The starting design was an antibody Fv directed at a bacterial GIY-YIG domain-containing protein. It sat across a strand and the C-terminal helices of the target, with the light chain against the target's tail.

Target sequence: MTFAHAFLMRQGYVYILTSKRNGTLYTGVTSDLSHRLYEHQNNRTPGFTTRYGVKTLVWFETYDLVTDAIAREKTIKNWPRAWKIKLIEDLNPAWDDIAHFLL

Starting design: VH: QVQLVQSGAEVKKPGASVKVSCKASGYTFTDFYINWMRQAPGQGLEWMGWIDAGNGKATYADKFQGRVTFTLDTSISTAYMELSRLRSDDTAVYYCARSPRSHYVLQYWGQGTLVTVSS VL: DVVMTQSPLSLPVTLGQPASISCRSSQSLVDESGRNLLHWYLQKPGQSPQLLIYLASYLNSGVPDRFSGSGSGTDFTLKISRVEAEDVGVYYCMQNLQKPYTFGQGTKLEIK

Structure prediction before any mutation:
Amino acid sequence: MTFAHAFLMRQGYVYILTSKRNGTLYTGVTSDLSHRLYEHQNNRTPGFTTRYGVKTLVWFETYDLVTDAIAREKTIKNWPRAWKIKLIEDLNPAWDDIAHFLL
Amino acid sequence: QVQLVQSGAEVKKPGASVKVSCKASGYTFTDFYINWMRQAPGQGLEWMGWIDAGNGKATYADKFQGRVTFTLDTSISTAYMELSRLRSDDTAVYYCARSPRSHYVLQYWGQGTLVTVSS
Amino acid sequence: DVVMTQSPLSLPVTLGQPASISCRSSQSLVDESGRNLLHWYLQKPGQSPQLLIYLASYLNSGVPDRFSGSGSGTDFTLKISRVEAEDVGVYYCMQNLQKPYTFGQGTKLEIK
Repeated sequence: MTFAHAFLMRQGYVYILTSKRNGTLYTGVTSDLSHRLYEHQNNRTPGFTTRYGVKTLVWFETYDLVTDAIAREKTIKNWPRAWKIKLIEDLNPAWDDIAHFLL
Repeated sequence: QVQLVQSGAEVKKPGASVKVSCKASGYTFTDFYINWMRQAPGQGLEWMGWIDAGNGKATYADKFQGRVTFTLDTSISTAYMELSRLRSDDTAVYYCARSPRSHYVLQYWGQGTLVTVSS
Repeated sequence: DVVMTQSPLSLPVTLGQPASISCRSSQSLVDESGRNLLHWYLQKPGQSPQLLIYLASYLNSGVPDRFSGSGSGTDFTLKISRVEAEDVGVYYCMQNLQKPYTFGQGTKLEIK
């Protein structure tokens, strides 16, 4: 297995951040969700999440292959808001900050 | 509200098969795993495996490989566990439980299905 | 397979007194991200198991704060600060780091 092939075999995460319960939503994908969440929470990524204070992790999924997580993220990103809310609430009806699942 | 409702108790003879159903409601069935456990009378819990309700891929504990099959009918949000070549030591309460793709924790459980294997 | 060993297996407790249950795993339950993949369930008489504590120390929604979990690696503890009559049942620890997922033998808590 080559280095490039092994990189594509990395685990992937698709996630949703919110500003508050029923607040502004942000959908993302990463191979390292703990680090990515740290970046969002410390305003180290200029743009949408920093501008609107979207920092609370309320939903995520883990995939064995990052390419599957990317495909899932593209699908979810284009969903109506109501569908994203149902996705969140099926997992996390209280909209709790679930960052502790990442440590 | 998340619910998992299982089929009723079954009595089977050795060598037969049993198929237990687990009907889900209150959430998007295809976004989660369904796990299967069993508990023999007076004994502890044993994980049998899981099925990804989104793509139908099953993983079985080695002990049950070759005797158990997990299937789905997503049109009615239902998972099935079929155990073949039954023995008397397969007498147990069988449980389904939902786990998410995030952390895989078994938070919501069915009520259990007693399967009795006797001659 | 990861072997989960609980102690004690039988735990008679006076109402209002504390209780403590130990769970030891045959190998570390820490995953690559530093999480302890150890969970606690209560099976009340005649019921299916219910989740009490996940990731060693986090209370499931609706679980009273008299329950707490601690530990890391191979040694874990569930504590009840003041036992109530509704706490009667069998407590199981469970790991989901390595397949097959495995449970402890159970600890039967009863009021004496």

Residues are numbered sequentially along each chain, not by an antibody scheme. Nothing here was measured: the structures were predicted, and each effect on binding was judged from how the prediction rated the interface.

Heavy-chain Y27, T28, F32 and R98 gathered around target D90, while CDR-H3 ran along the target strand from F60 to Y63. Light-chain R35, Y54, L55 and Y58 met the tail, target H100 to L103. Each mutant was built on and compared with the baseline, meaning the best design up to that point.

The first mutant carried light-chain S33F, at a CDR-L1 serine that only grazed target L102 and L103. Computed binding went down. The mutant could not be placed reliably on the target, so its contacts offered no explanation.

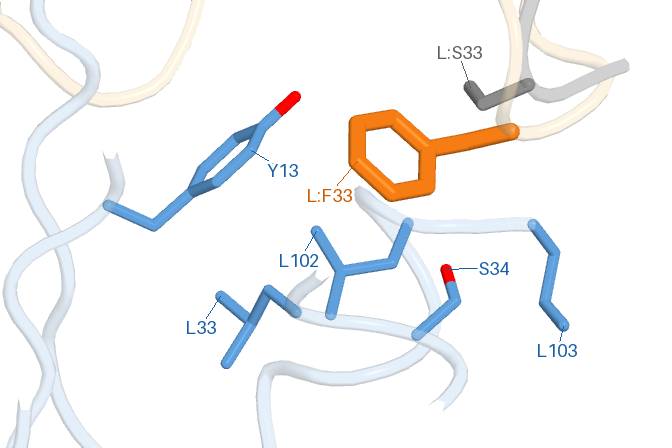
Light-chain S33F near target S34, L102 and L103, with the old side chain in gray, the new one in orange and target residues in blue. The close-ups each come from a single predicted structure, whose polar contacts are dashed; only those that persist from model to model count as bonds in the text.

Heavy-chain D31G/Y104K changed two loops. In CDR-H1, D31 had formed a salt bridge with target R72 while lying near the like charges of target E61 and D90; in CDR-H3, Y104 had brushed target T62. Predicted binding was reduced, and no dependable pose emerged. Losing the salt bridge may have outweighed any relief from repulsion, but neither swap was tested alone.

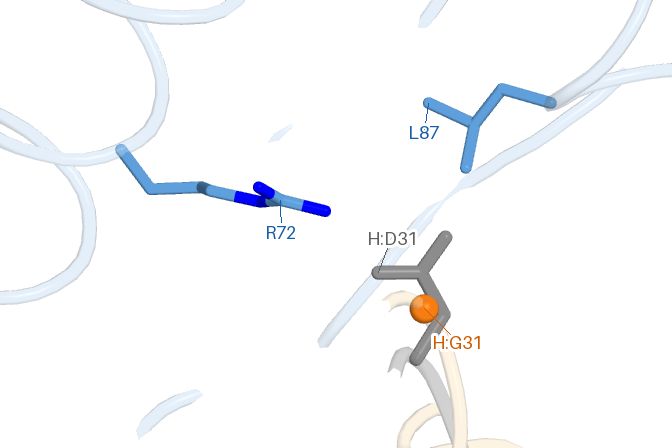
Heavy-chain D31G with target R72 and L87.

Heavy-chain V105L lengthened a CDR-H3 side chain that had no consistent contact with the target. The swap was predicted to boost binding greatly, and this mutant became the baseline. The leucine rested against target F101. Its extra carbon probably let it reach an aromatic ring that valine fell short of, burying more nonpolar surface.

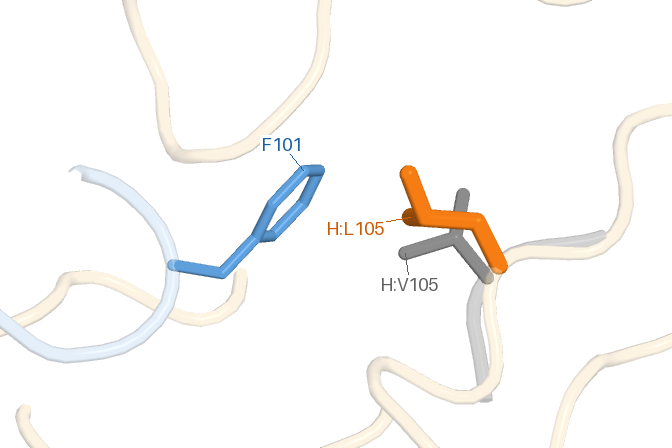
Heavy-chain V105L beside target F101.

Light-chain R35K kept the positive charge of a CDR-L1 arginine that had hydrogen-bonded to the backbone of target F101 and lain against target F101, L102 and L103. Predicted binding was improved, and the swap was carried forward. The lysine still touched target F101 and L103 but now hydrogen-bonded to the backbone of target H100 and L103. Its compact amine may have fitted the oxygens at the end of the target chain better than a broad guanidinium group.

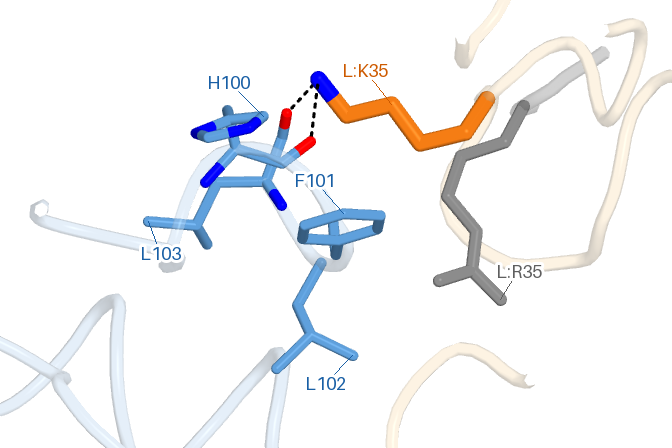
Light-chain R35K with the target tail, H100 to L103.

The next mutant combined heavy-chain T28K with light-chain Y58T. The threonine had hydrogen-bonded to target D90 through both backbone and side chain, and the CDR-L2 tyrosine had leaned on target H100. Computed binding went down sharply, and the pose was uncertain. Lysine likely could not copy the close hydroxyl bond, despite its favorable charge, and threonine offered the histidine less surface than a ring. Either could have been responsible.

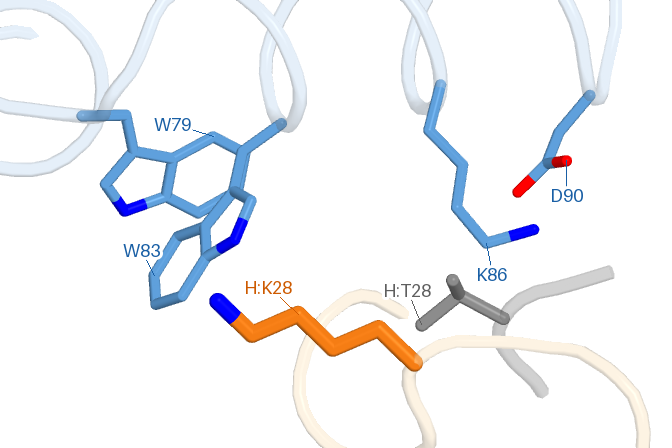
Heavy-chain T28K near target W83, K86 and D90.

In heavy-chain P100L/S102T, both swaps fell in CDR-H3, where the proline had touched target L91 and the serine target F60. The pair was predicted to diminish binding severely. No trustworthy placement was found. Removing proline's backbone constraint and adding a branched side chain nearby may have disturbed the loop's fit along the strand.

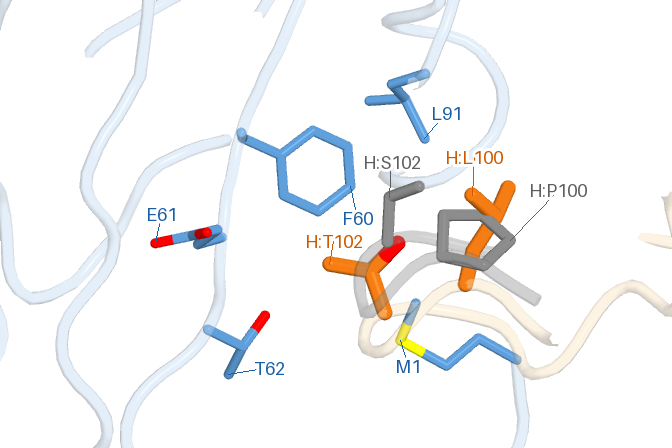
Heavy-chain P100L/S102T with target F60, E61, T62 and L91.

Heavy-chain H103L replaced a CDR-H3 histidine that lay against target F101. Predicted binding was greatly reduced. The leucine still reached that ring, but heavy-chain L105 no longer did, and heavy-chain R101 lost a salt bridge to target E61 that it made in the baseline. Contacts gained by heavy-chain R101 with target Y63, and by light-chain K35 with target L102 and L103, evidently did not compensate. The histidine may have helped to position its neighbors in the loop.

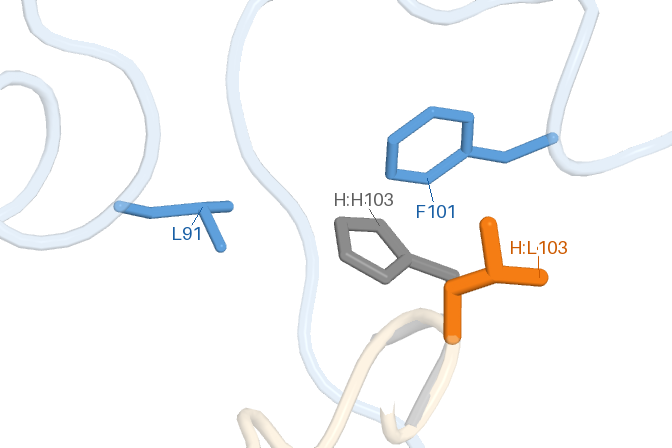
Heavy-chain H103L with target L91 and F101.

Heavy-chain R101W altered the CDR-H3 arginine that paired with target E61 and hydrogen-bonded through its backbone to target T62, close to the like charge of target R72. Computed binding fell steeply, and the Fv had no well-defined position. Tryptophan could not supply the salt bridge, and its bulk may also have hindered the backbone pairing.

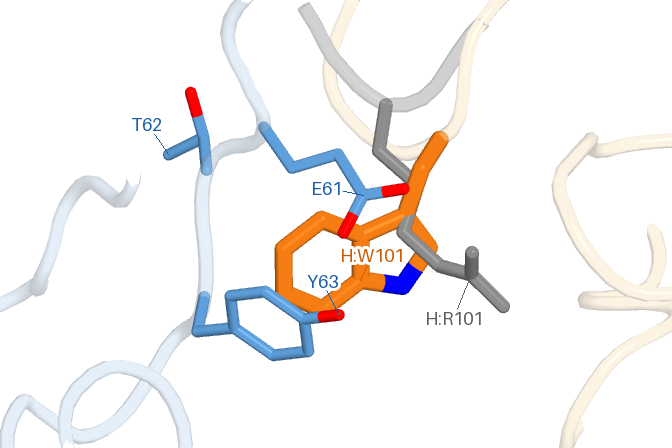
Heavy-chain R101W laid onto the earlier design's pose, with target E61, T62 and Y63.

Heavy-chain Y104G was paired with light-chain S33I. The tyrosine had only skimmed target T62, whereas the serine in this baseline hydrogen-bonded to target S34 and to the backbone of target L102, which it also lay against. Together the swaps were predicted to diminish binding greatly. With the pose unresolved, a looser CDR-H3 and the loss of the serine hydroxyl both remained possible contributors.

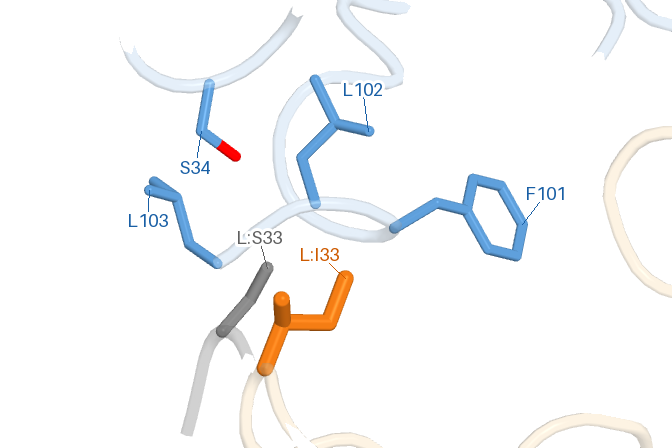
Light-chain S33I near target S34 and L102.

Another mutant joined heavy-chain T30I, at a CDR-H1 position with no lasting target contact, to light-chain S33F, at the serine bonded to target S34 and L102. Computed binding went up, and both swaps entered the baseline. The isoleucine made no regular contact either, while the phenylalanine traded the hydrogen bonds for packing against target S34 and L102. Light-chain L55 lost a contact with target H100. Since light-chain S33F alone had set the starting design back, the ring may have needed the swaps adopted since then, or heavy-chain T30I may have helped indirectly.

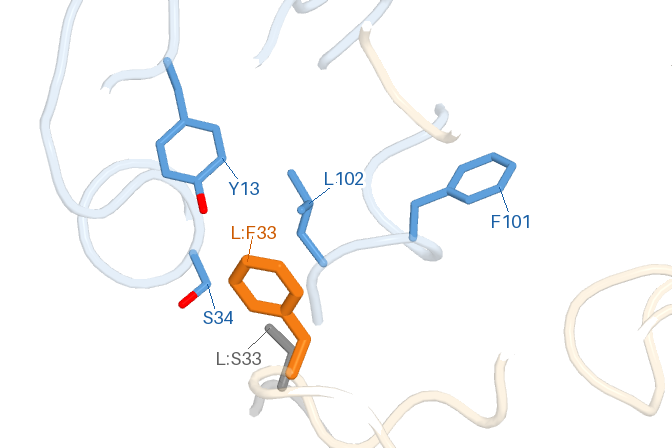
Light-chain S33F with target Y13, S34, F101 and L102.

Heavy-chain R98L replaced the arginine at the base of CDR-H3, which had hydrogen-bonded to the backbone of target D90. Predicted binding was sharply reduced. The leucine made only glancing contact with target L91. Heavy-chain T28 picked up target K86 and heavy-chain F29 reached target R72 and W79, while heavy-chain F32 left target D90 and the salt bridge to target E61 disappeared. These shifts suggested that the arginine had kept the heavy chain aligned on the helix.

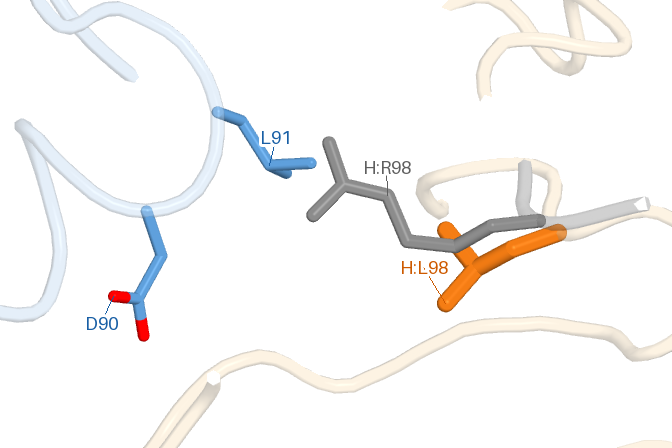
Heavy-chain R98L beside target D90 and L91.

Heavy-chain Y27R and light-chain F33I together removed two aromatic rings, the first resting on target D90 and the second on target S34 and L102. Computed binding dropped a long way, leaving no reliable pose to inspect. Lost ring packing at either site was a plausible cause, and offering a positive charge to the aspartate did not rescue the pair.

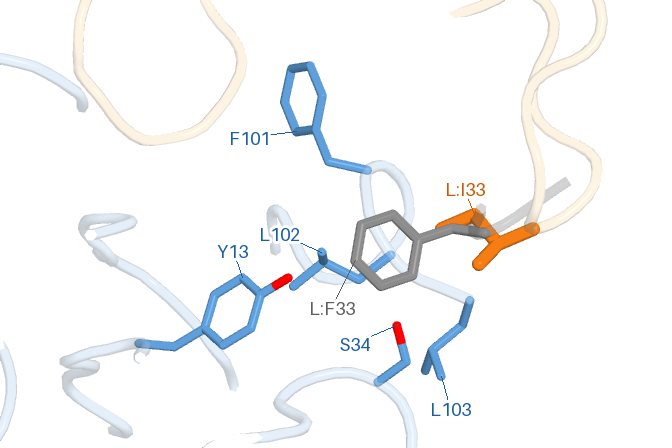
Light-chain F33I with target Y13, S34 and L102.

Heavy-chain L105G removed the side chain that reached target F101. This was predicted to diminish binding heavily, and the complex could not be modelled with confidence. Leucine's advantage over both valine and glycine pointed to a need for nonpolar reach, although glycine may also have loosened the loop.

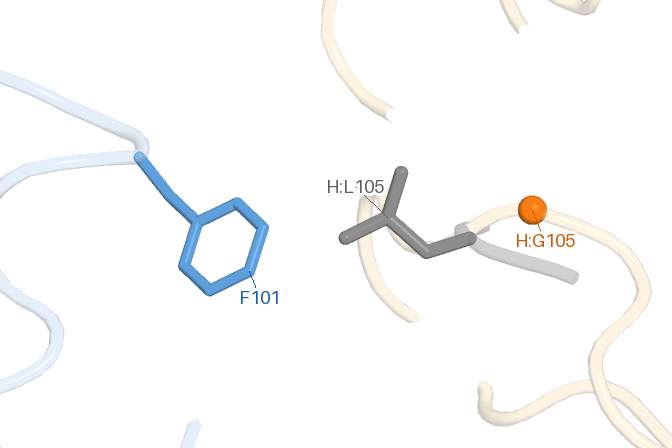
Heavy-chain L105G beside target F101.

With heavy-chain S102I, a bulky branched residue took the place of the serine against target F60. Predicted binding was much reduced. No clear pose was obtained, but the likely problem was space: a hydrophobic neighbor does not guarantee room for a larger hydrophobic side chain.

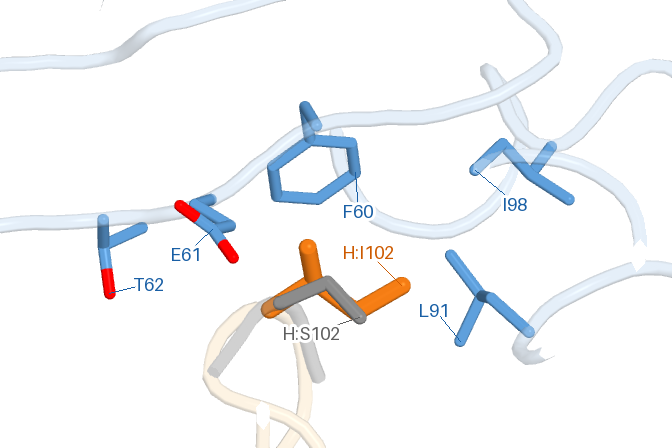
Heavy-chain S102I among target F60, T62, L91 and I98.

Heavy-chain P100L was then tried alone, at the proline touching target L91. Computed binding went down by a wide margin, and the placement was again doubtful. Because leucine is also nonpolar, proline's value probably lay in its compact ring and its hold on the shape of CDR-H3.

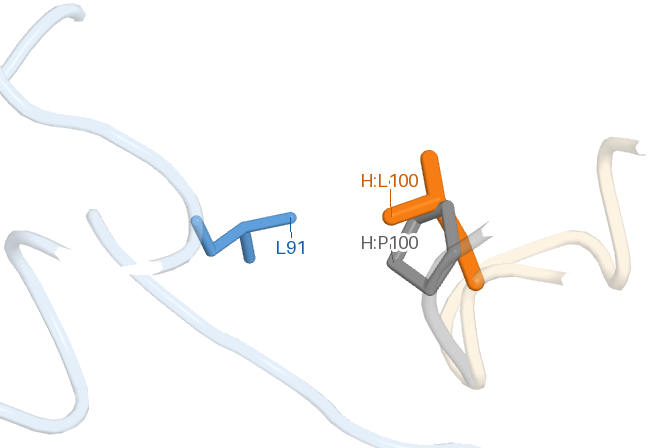
Heavy-chain P100L beside target L91.

Heavy-chain T28S/F32L trimmed two CDR-H1 residues that met target D90, the threonine by hydrogen bonds and the phenylalanine by packing. The pair was predicted to diminish binding strongly. The serine merely brushed target L87 and D90, and the leucine grazed target L91. Heavy-chain R101 lost its salt bridge to target E61, though light-chain Y54 gained packing on target H100. Both swaps were conservative, yet together they seemed to loosen the fit around the aspartate.

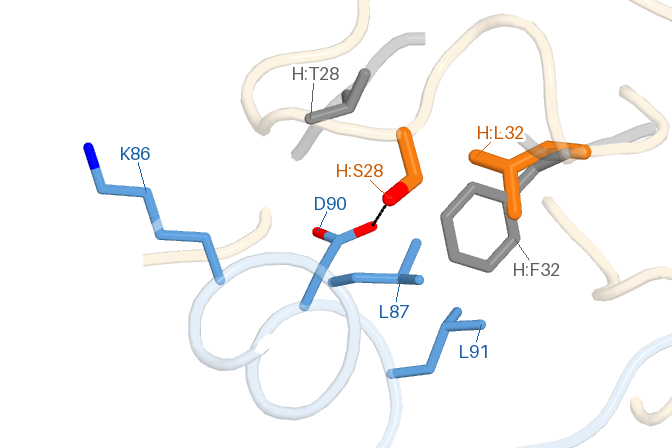
Heavy-chain T28S/F32L with target K86, L87, D90 and L91.

Light-chain L55F enlarged a CDR-L2 leucine that sat against target F101. There was a large reduction in predicted binding. The new ring still met that residue, but light-chain F33 lost its contact with target L102. Extra bulk may have nudged the tail, although so small a change in contacts did not fully explain the drop.

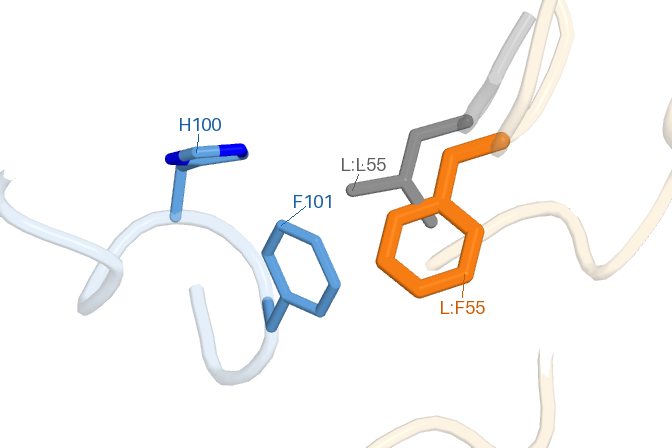
Light-chain L55F with target H100 and F101.

Light-chain F33M/K35R replaced the ring on target S34 and L102 along with the lysine bonded to the backbone of target H100 and L103. Computed binding went far down. Methionine kept only the contact with target L102, and arginine returned to hydrogen-bonding the backbone of target F101. This agreed with the earlier preference for lysine, but the share due to each swap was unknown.

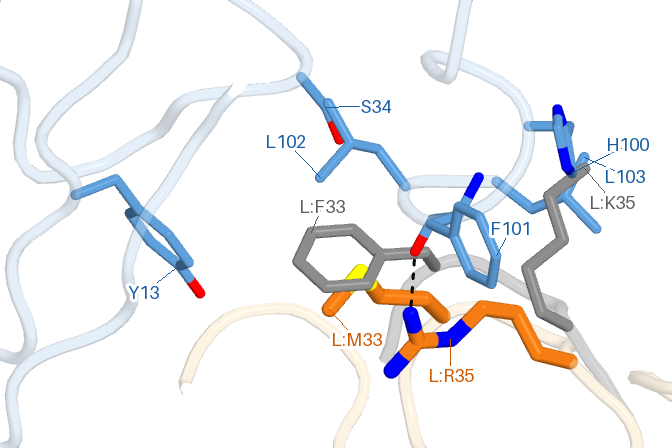
Light-chain F33M/K35R with target S34 and H100 to L103.

The best design overall carried heavy-chain T30I/V105L and light-chain S33F/R35K. Its predicted binding was greatly improved over the start, and its interface was modelled with confidence.

Final design: VH: QVQLVQSGAEVKKPGASVKVSCKASGYTFIDFYINWMRQAPGQGLEWMGWIDAGNGKATYADKFQGRVTFTLDTSISTAYMELSRLRSDDTAVYYCARSPRSHYLLQYWGQGTLVTVSS VL: DVVMTQSPLSLPVTLGQPASISCRSSQSLVDEFGKNLLHWYLQKPGQSPQLLIYLASYLNSGVPDRFSGSGSGTDFTLKISRVEAEDVGVYYCMQNLQKPYTFGQGTKLEIK

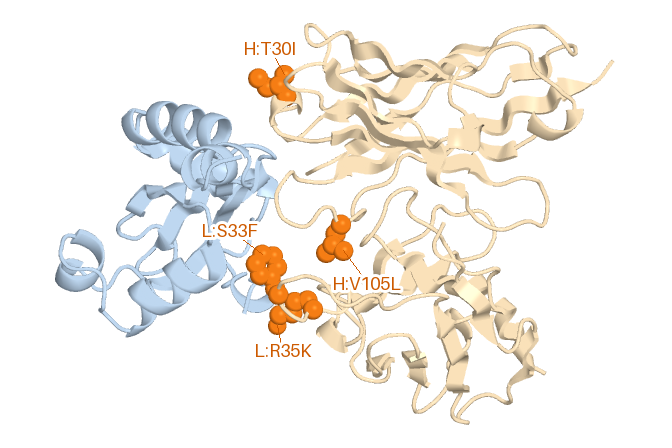
The whole final complex, with the target in pale blue, the binder in pale orange and the side chains that differ from the start as orange spheres.

The predictions favored a binder that held three parts of this target together. At the helix bearing target D90 and L91, they favored aromatic rings at heavy-chain 27 and 32, threonine at heavy-chain 28, and a backbone-binding arginine at heavy-chain 98, though only the arginine was tested by itself. Along the target strand, they favored a CDR-H3 with rigid P100, positively charged R101 for target E61, small S102, and histidine rather than leucine at 103.

At the target's largely nonpolar tail, the preference was for leucines at heavy-chain 105 and light-chain 55 against target F101, and for lysine at light-chain 35 to bond with the terminal backbone. Light-chain Y54 and Y58 met target H100. Phenylalanine at light-chain 33 was favored only in company with the other retained swaps. The changes to avoid, by these predictions, were added bulk at heavy-chain 102 or light-chain 55, a shorter side chain at heavy-chain 105, joint trimming of the residues around target D90, and hydrophobic replacements for the proline or arginines of CDR-H3.